# Mutating an antibody Fv against a Streptomyces immunity protein

The target is immunity protein 22 of a polymorphic toxin system from an unclassified Streptomyces. The site spans strands, neighboring loops and a helical stretch, mixing acidic side chains with nonpolar ones.

Target sequence: MGYYPSAWLAYGVQIPDTSSDQLEDALGTLDGQRGDQADHVGYLHAGRYDDEDSYLVTQATEAEIGSSVVVAPNRATAEQYADWDHNLAAAARALGMTDPIEPSWLLIAHVA

Starting Fv: VH: QVQLQESGPGLVKPSETLSLTCTVSGFSISINSWHWVRQAPGKGLEWLGVILAGGNTRYNTPFTSRLTISVDTSKNQFSLKLSSVTAADTAVYYCARDYLRYFDHWGQGTLVTVSS VL: EIVLTQSPDFQSVTPKEKVTITCRASQSVKHYLHWYQQKPDQSPKLLIKHVKSLASGIPSRFSGSGSGTDFTLTINSLEAEDAATYYCQQGNIRPFTFGQGTKLEIK

Folding the sequences together gives this model.
């Protein structure tokens, strides 16, 4: 019935449309992910109702309409970025992506 | 590593307000979503509600009139207040961190008994 | 709200047996179906996230499967330490909900 607008803030990359089965299979093969669980790679399907995009993400945070989330990009250390980049690259390779990825902080608009 | 610790009174009188605090260490509370879950003795897990990173809250339907979840970012804490308690509110209360819609970290839980 | 129904409620099992626990959702939860293990007097512990992905440190004898509304947790070759109560949880739609739990005991 209702549509609930929200946003995700995450460090990651948009990827080609990929089913959750494919994502779970690929991510399940990963070994040696660095950092704690929030640094490990997950995925999001987000966007318009019935027309969602696929993303590989770390450090994902959800915010709803009518609120703000404080972002502090200078809080992350060079070592954290290196770990996130490593983790994301491994996930992309597990999905069979051949092009280099360029992760960044993403603000992803979502309607559920 | 991320750690969550519940604190608050273990005994609350009927009709009063149950008040708990979850202290988060090793991670900024302003980034993720934070939940309260409870478990009555011998029973299953019951989701109470969430405070999202932006401060919005969602409460389970039976609790919408009695439950308040709030955050204190300066202390890296979030809190639960449940008003007008009865013996049915006796439970172990857990705080938990949400990541990608699952609970990756839980507090150790604190028993709250509602008794005269 | 989405109701999760687990089966069985209780099972007494012998070590090294295969154990299967099911979780049925009243409507689709997509891939937002997760499993937790809870031992007596302890907090729940994440076991499996997003249907089939093992949480860090979880032994490979645990596996998950399913989609949409029907999900299964499997323990291949049960060990004594696996005696616990198991819960499924859906994260697709708020309010999040848990199954009623499945208690496994050692014969």
């Amino acid at each position: 019935m209702g549509y609930y607008p929200s946003a995700w803030l995450a460090y990651g990359v948009q990827i080609p449309d990929t089913s959750s089965d494919q994502l779970e299979d690929a991510l399940g093969t990963l070994d040696g992910q660095r950092g704690d669980q929030a640094d490990h790679v997950g995925y999001l399907h987000a966007g318009r109702y019935d027309d969602e995009d696929s993303y590989l993400v770390t450090q994902a945070t959800e915010a709803e309409i009518g609120s703000s989330v404080v972002v502090a990009p200078n809080r992350a250390t060079a070592e954290q970025y290196a770990d996130w980049d490593h983790n994301l690259a491994a996930a992309a390779r597990a999905l069979g992506m051949t092009d280099p990825i360029e992760p960044s902080w993403l603000l992803i608009a979502h309607v559920a | 590593q991320v750690q969550l610790q519940e604190s608050g009174p273990g005994l609350v009188k009927p009709s009063e307000t149950l008040s708990l605090t979850c202290t988060v260490s090793g991670f900024s509370i302003s980034i993720n979503s934070w939940h309260w879950v409870r478990q009555a003795p011998g029973k299953g897990l019951e989701w109470l509600g969430v405070i999202l990173a932006g401060g919005n809250t969602r409460y389970n339907t039976p609790f919408t009139s009695r439950l308040t979840i709030s955050v204190d970012t300066s202390k890296n804490q979030f809190s639960l207040k449940l008003s007008s308690v009865t013996a049915a509110d006796t439970a172990v209360y857990y705080c938990a961190r949400d990541y990608l819609r699952y609970f990756d970290h839980w507090g150790q839980g604190t028993l709250v008994t509602v008794s005269s | 709200e989405i109701v999760l129904t687990q089966s069985p409620d209780f099972q007494s099992v012998t070590p090294k047996e295969k154990v299967t626990i099911t979780c049925r959702a009243s409507q689709s939860v997509k891939h937002y179906l997760h499993w937790y293990q809870q031992k007596p007097d302890q907090s729940p512990k994440l076991l499996i996230k997003h249907v089939k992905s093992l949480a860090s440190g979880i032994p490979s004898r645990f596996s998950g499967s399913g989609s949409g509304t029907d999900f299964t947790l499997t323990i291949n070759s049960l060990e004594a330490e696996d005696a616990a109560t198991y819960y499924c949880q859906q994260g697709n739609i708020r309010p999040f909900t848990f199954g009623q739990g499945t208690k496994l005991e050692i014969k």

All structures and outcomes here are computational predictions, untested at the bench. Numbering runs sequentially along each chain, without an antibody scheme. Binder residues are labeled heavy or light, and all others belong to the target. Each variant is compared with the reference, the best design up to that point.

## Heavy I31V/L52I

With heavy I31V/L52I, predicted affinity decreases sharply. In the reference, heavy I31 makes a backbone hydrogen bond to target T61, and heavy L52 rests against E64. The variant cannot be placed reliably, so contacts do not explain why such conservative mutations cost so much.

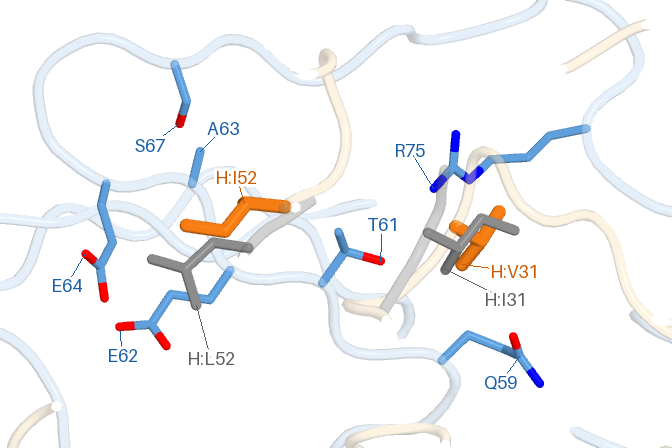
Heavy I31V/L52I near target T61, E62 and E64, with old side chains gray, new ones orange and target residues blue. Dashes in these pictures mark polar contacts in a single prediction; the text follows the consensus of the predictions, so the two can differ.

## Heavy L52F

Heavy L52F is predicted to stabilize the complex and becomes the reference. Leucine lies against target E64, whereas phenylalanine also reaches E62, and heavy N56 gains contact with S67. The broad ring probably covers the glutamates' methylene groups better.

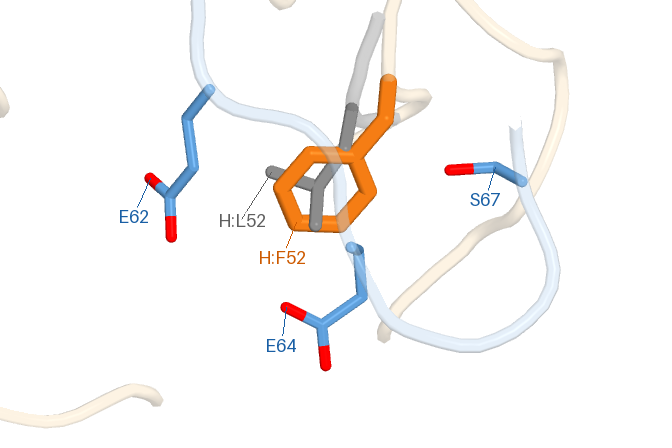
Heavy L52F beside target E62, E64 and S67.

## Heavy G55S/L100P

Heavy G55S/L100P is predicted to destabilize the complex severely. Heavy G55 has no lasting contact, but heavy L100 nestles among target W8, G42, L44 and A60. No dependable binding mode emerges for the variant. Proline may distort CDR-H3 at this nonpolar patch, though the serine could contribute.

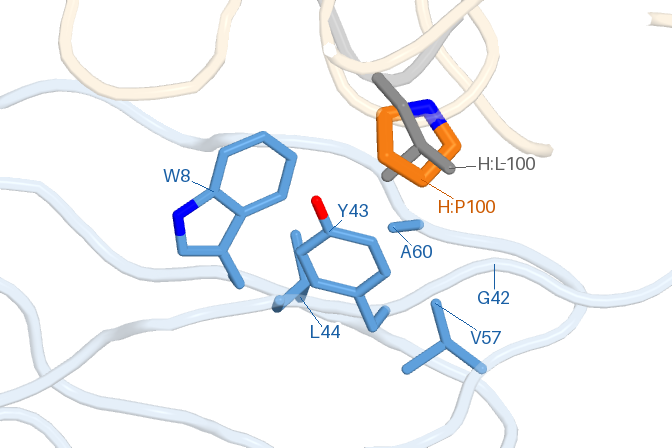
Heavy L100P with target W8, G42, L44 and A60.

## Heavy L100I

Predicted affinity is essentially unchanged by heavy L100I, so leucine stays. Isoleucine keeps only target A60 from the patch, while heavy I31 regains its backbone hydrogen bond to T61. A similarly sized aliphatic residue appears tolerable despite the reduced packing.

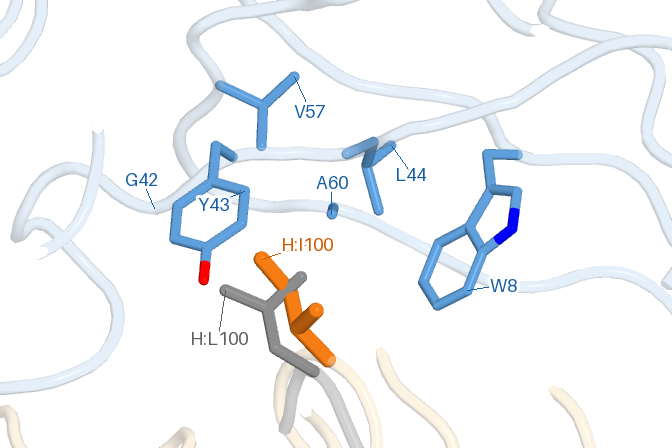
Heavy L100I with target W8, L44 and A60.

## Heavy R101H/light R94Y

Heavy R101H/light R94Y leaves predicted affinity about level and is not kept. Heavy R101 forms a salt bridge with target E62, and light R94 with E62 and E64. Both replacements hydrogen-bond to E62, and the histidine preserves packing against W8. Neutral donors can apparently stand in for the charges here.

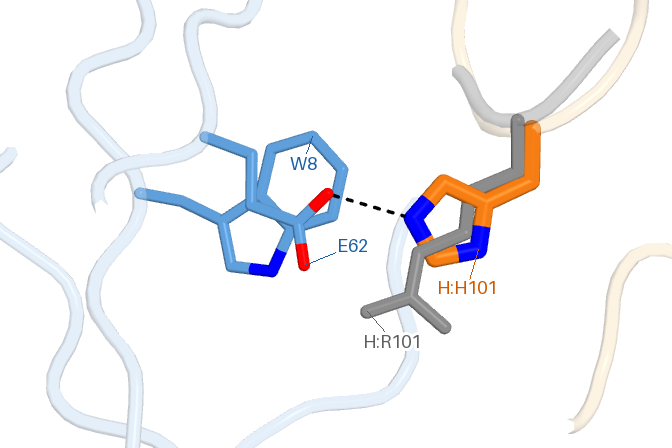
Heavy R101H beside target W8 and E62.

## Heavy L100Y

Heavy L100Y alone causes a large decrease in predicted affinity. Leucine's fit against target W8, G42, L44 and A60 gives way to an uncertain placement of the Fv. Since isoleucine is tolerated, tyrosine is probably too bulky or polar for this spot.

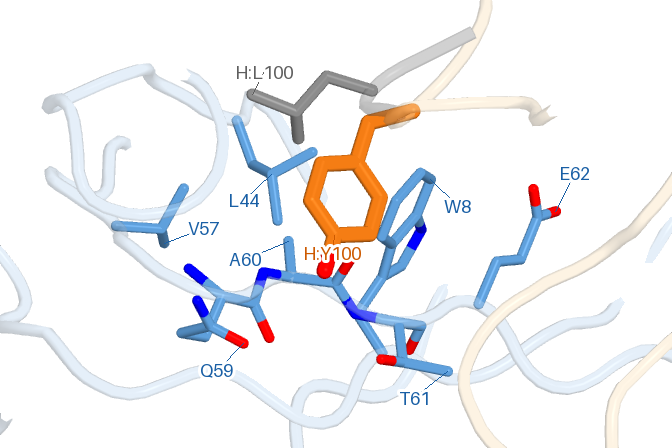
Heavy L100Y laid onto the reference pose, with target W8, L44, V57 and A60.

## Heavy R101S/light V51P

Together, heavy R101S/light V51P are predicted to destabilize the complex greatly. The arginine contacts target W8 and pairs with E62, while light V51 only grazes E24. The variant has no trustworthy pose. Serine may be too short to reach E62 as histidine does, or proline may deform CDR-L2.

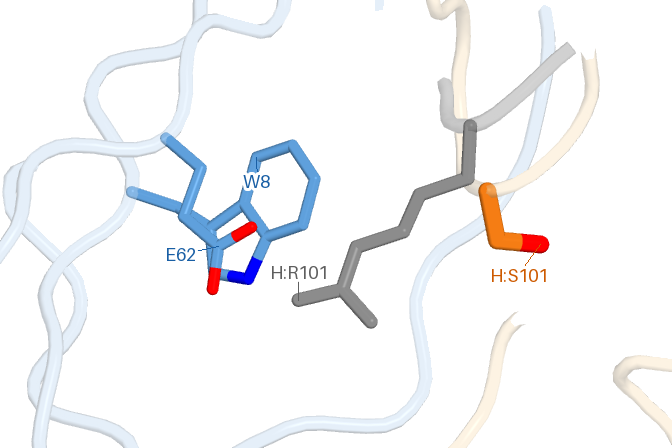
Heavy R101S near target W8 and E62.

## Heavy N56Q/Y99V

Predicted affinity holds roughly steady with heavy N56Q/Y99V, and the reference stands. Glutamine moves a hydrogen bond from the backbone of target I65 to that of G66 and packs more widely. Valine keeps contact with A38 but loses tyrosine's hydrogen bonds to the A38, Q59 and A60 backbone. Heavy D104 also approaches the like-charged D36. Gains and losses may cancel.

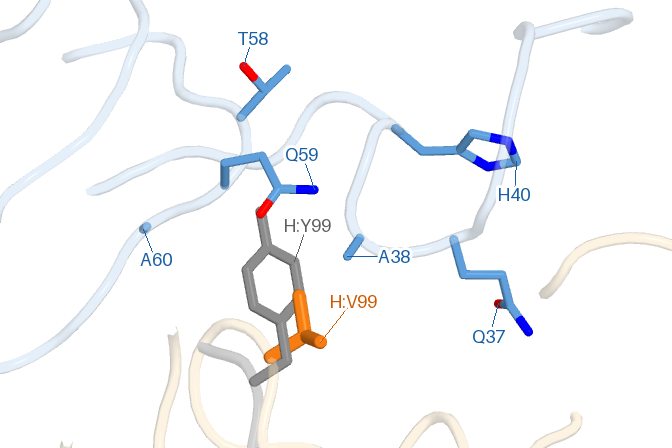
Heavy Y99V with target A38, Q59 and A60.

## Heavy F52Y/G54D

Predicted affinity decreases with heavy F52Y/G54D. Tyrosine hydrogen-bonds to target E64 but leaves E62. Aspartate contacts S67 and bonds to the S68 backbone, where glycine only brushed past. Meanwhile, heavy Y99 loses packing against A38 and A60. That loss, or extra negative charge near an acidic surface, may outweigh the new bonds.

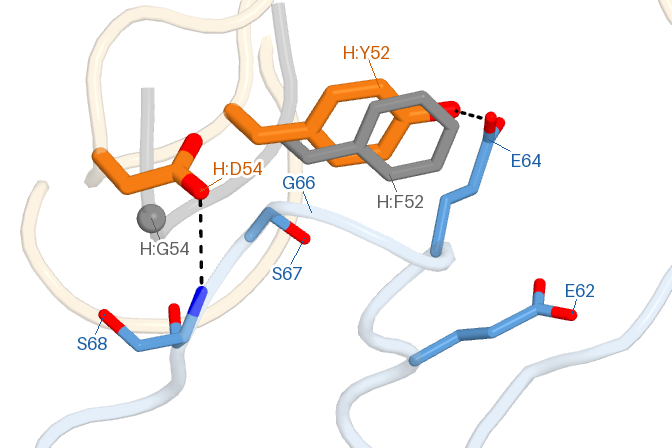
Heavy F52Y/G54D with target E62, E64, S67 and S68.

## Heavy I31L/light K49R

Predicted affinity increases with heavy I31L/light K49R, and both are carried forward. Heavy I31 only skims target T61 and R75 in the reference, whereas leucine makes a backbone hydrogen bond to T61. Light K49 has no regular partner, and arginine just reaches E24 and Q37. Better CDR-H1 seating is plausible, but neither mutation is tested alone.

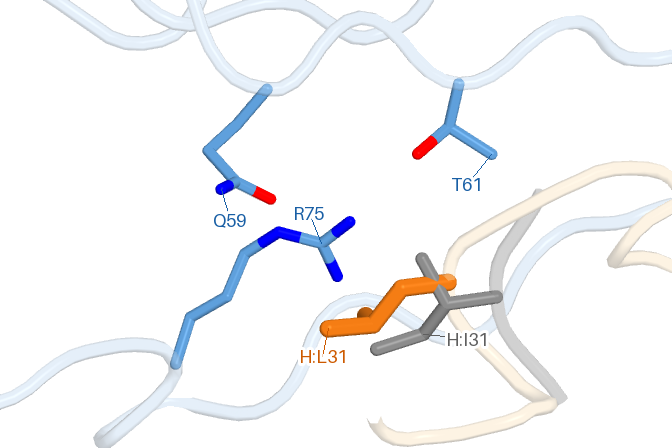
Heavy I31L near target Q59, T61 and R75.

## Heavy L31F/G54Y

Heavy L31F/G54Y is predicted to destabilize the complex. Phenylalanine trades the backbone hydrogen bond to target T61 for packing against Q59, R75 and W84, and tyrosine settles against T61 and V69. The added surface may not repay the loss of that bond or of glycine's backbone freedom.

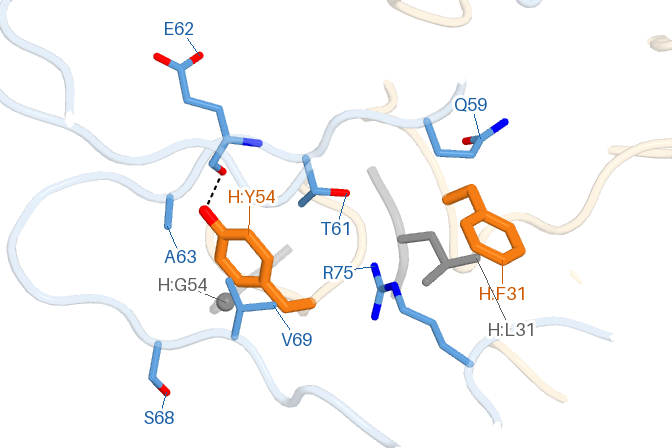
Heavy L31F/G54Y with target Q59, T61, V69 and R75.

## Heavy G54V/light K52A

Predicted affinity decreases steeply for heavy G54V/light K52A. Valine adds contact with target S68, V69 and V70, but alanine gives up lysine's salt bridges to D21 and D25 and its packing against E24. Heavy L100 also loses W8. Uncoupling the acidic helix is a likely cause, although valine may also strain CDR-H2.

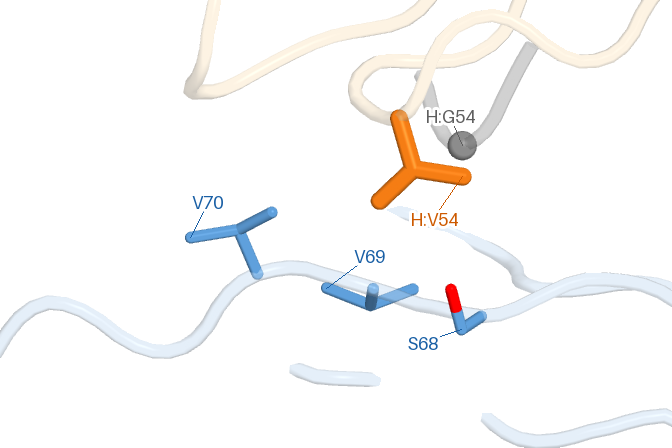
Heavy G54V beside target S68, V69 and V70.

## Heavy R58G/light R94E

The heavy R58G/light R94E pair is predicted to destabilize the complex. Salt bridges from heavy R58 to target E64 and from light R94 to E62 disappear, and the new glutamate sits near E64. Light S53 also loses its hydrogen bond to E24. Attraction has probably turned into repulsion at the glutamates.

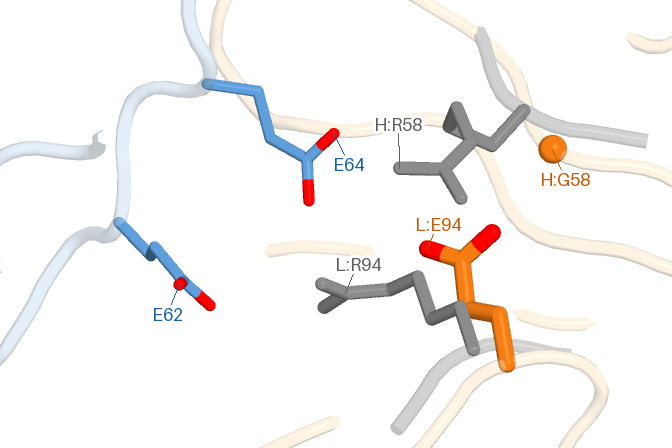
Heavy R58G/light R94E with target E62 and E64.

## Heavy F27Y/D104M

Heavy F27Y/D104M increases predicted affinity and becomes the reference. Tyrosine retains contact with target A38 and adds hydrogen bonds to D39 and Q59. The aspartate touched Q37, while methionine lies against D36. Heavy R97 now engages A38 and forms a salt bridge with D39. Both adding a hydroxyl and removing a negative charge plausibly suit this acidic loop.

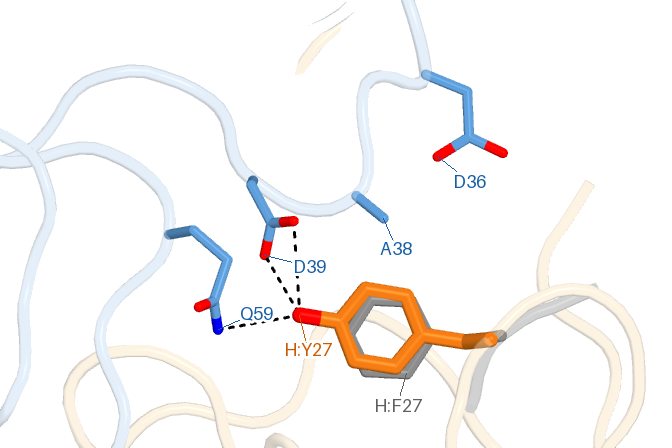
Heavy F27Y with target D36, A38, D39 and Q59.

## Heavy Y27S/H105D

With heavy Y27S/H105D, predicted affinity decreases. Serine loses tyrosine's contacts with target A38, D39 and Q59, and aspartate loses histidine's contact with A38. Heavy R97 lets go of the loop too. New backbone hydrogen bonds from heavy Y99 to A38 and A60 apparently cannot compensate.

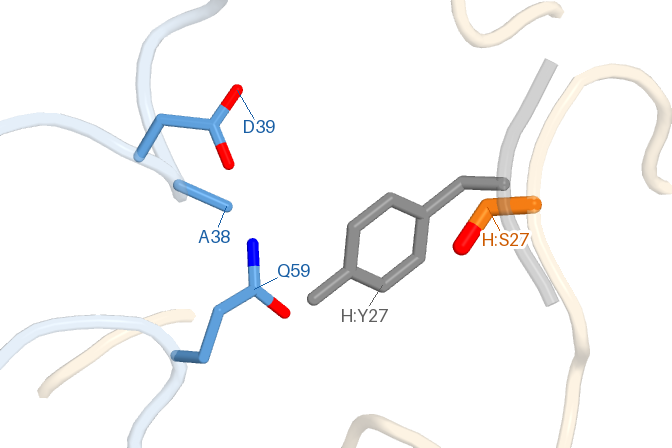
Heavy Y27S near target A38, D39 and Q59.

## Heavy F52R/R58K

Heavy F52R/R58K is predicted to destabilize the complex strongly. The new arginine takes over the salt bridge to target E64, while the lysine has no stable partner. The Fv shifts, breaking hydrogen bonds from heavy Y27 to D39 and heavy L31 to T61. Charge placement and ring packing seem to matter more than total positive charge.

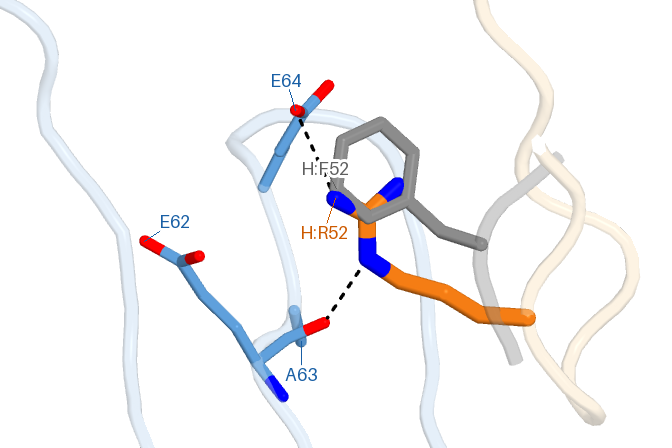
Heavy F52R beside target E62, A63 and E64.

## The resulting design

The best design carries heavy F27Y/I31L/L52F/D104M and light K49R. Its predicted affinity is far above that of the starting Fv, with moderate confidence in the modeled interface.

Final Fv: VH: QVQLQESGPGLVKPSETLSLTCTVSGYSISLNSWHWVRQAPGKGLEWLGVIFAGGNTRYNTPFTSRLTISVDTSKNQFSLKLSSVTAADTAVYYCARDYLRYFMHWGQGTLVTVSS VL: EIVLTQSPDFQSVTPKEKVTITCRASQSVKHYLHWYQQKPDQSPKLLIRHVKSLASGIPSRFSGSGSGTDFTLTINSLEAEDAATYYCQQGNIRPFTFGQGTKLEIK

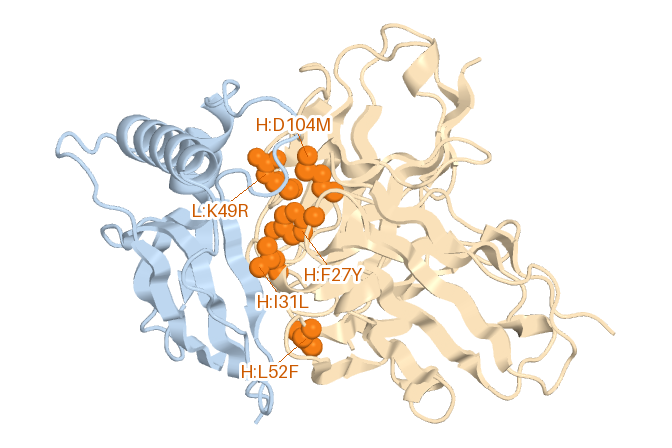
The whole final complex, with the target pale blue, the binder pale orange and side chains that differ from the start as orange spheres.

## What this target wants from a binder

The predictions favor a medium aliphatic side chain at heavy 100, facing target W8 and L44, and phenylalanine at heavy 52 against E64. Around these, they favor well-placed cations or hydrogen-bond donors: heavy R58 at E64, heavy R101 and light R94 at E62, and light K52 at D21 and D25. At the loop containing D36 and D39, the preferred combination is heavy Y27, heavy R97 and an uncharged heavy M104. Heavy L31 supplies a backbone hydrogen bond to T61.

The predictions disfavor tyrosine at heavy 100. The other warnings come from paired mutations and are less certain: avoid proline in the contacting loops, new acids facing acidic patches, shortening side chains that reach target carboxylates, and replacing heavy G54, even when doing so adds contacts.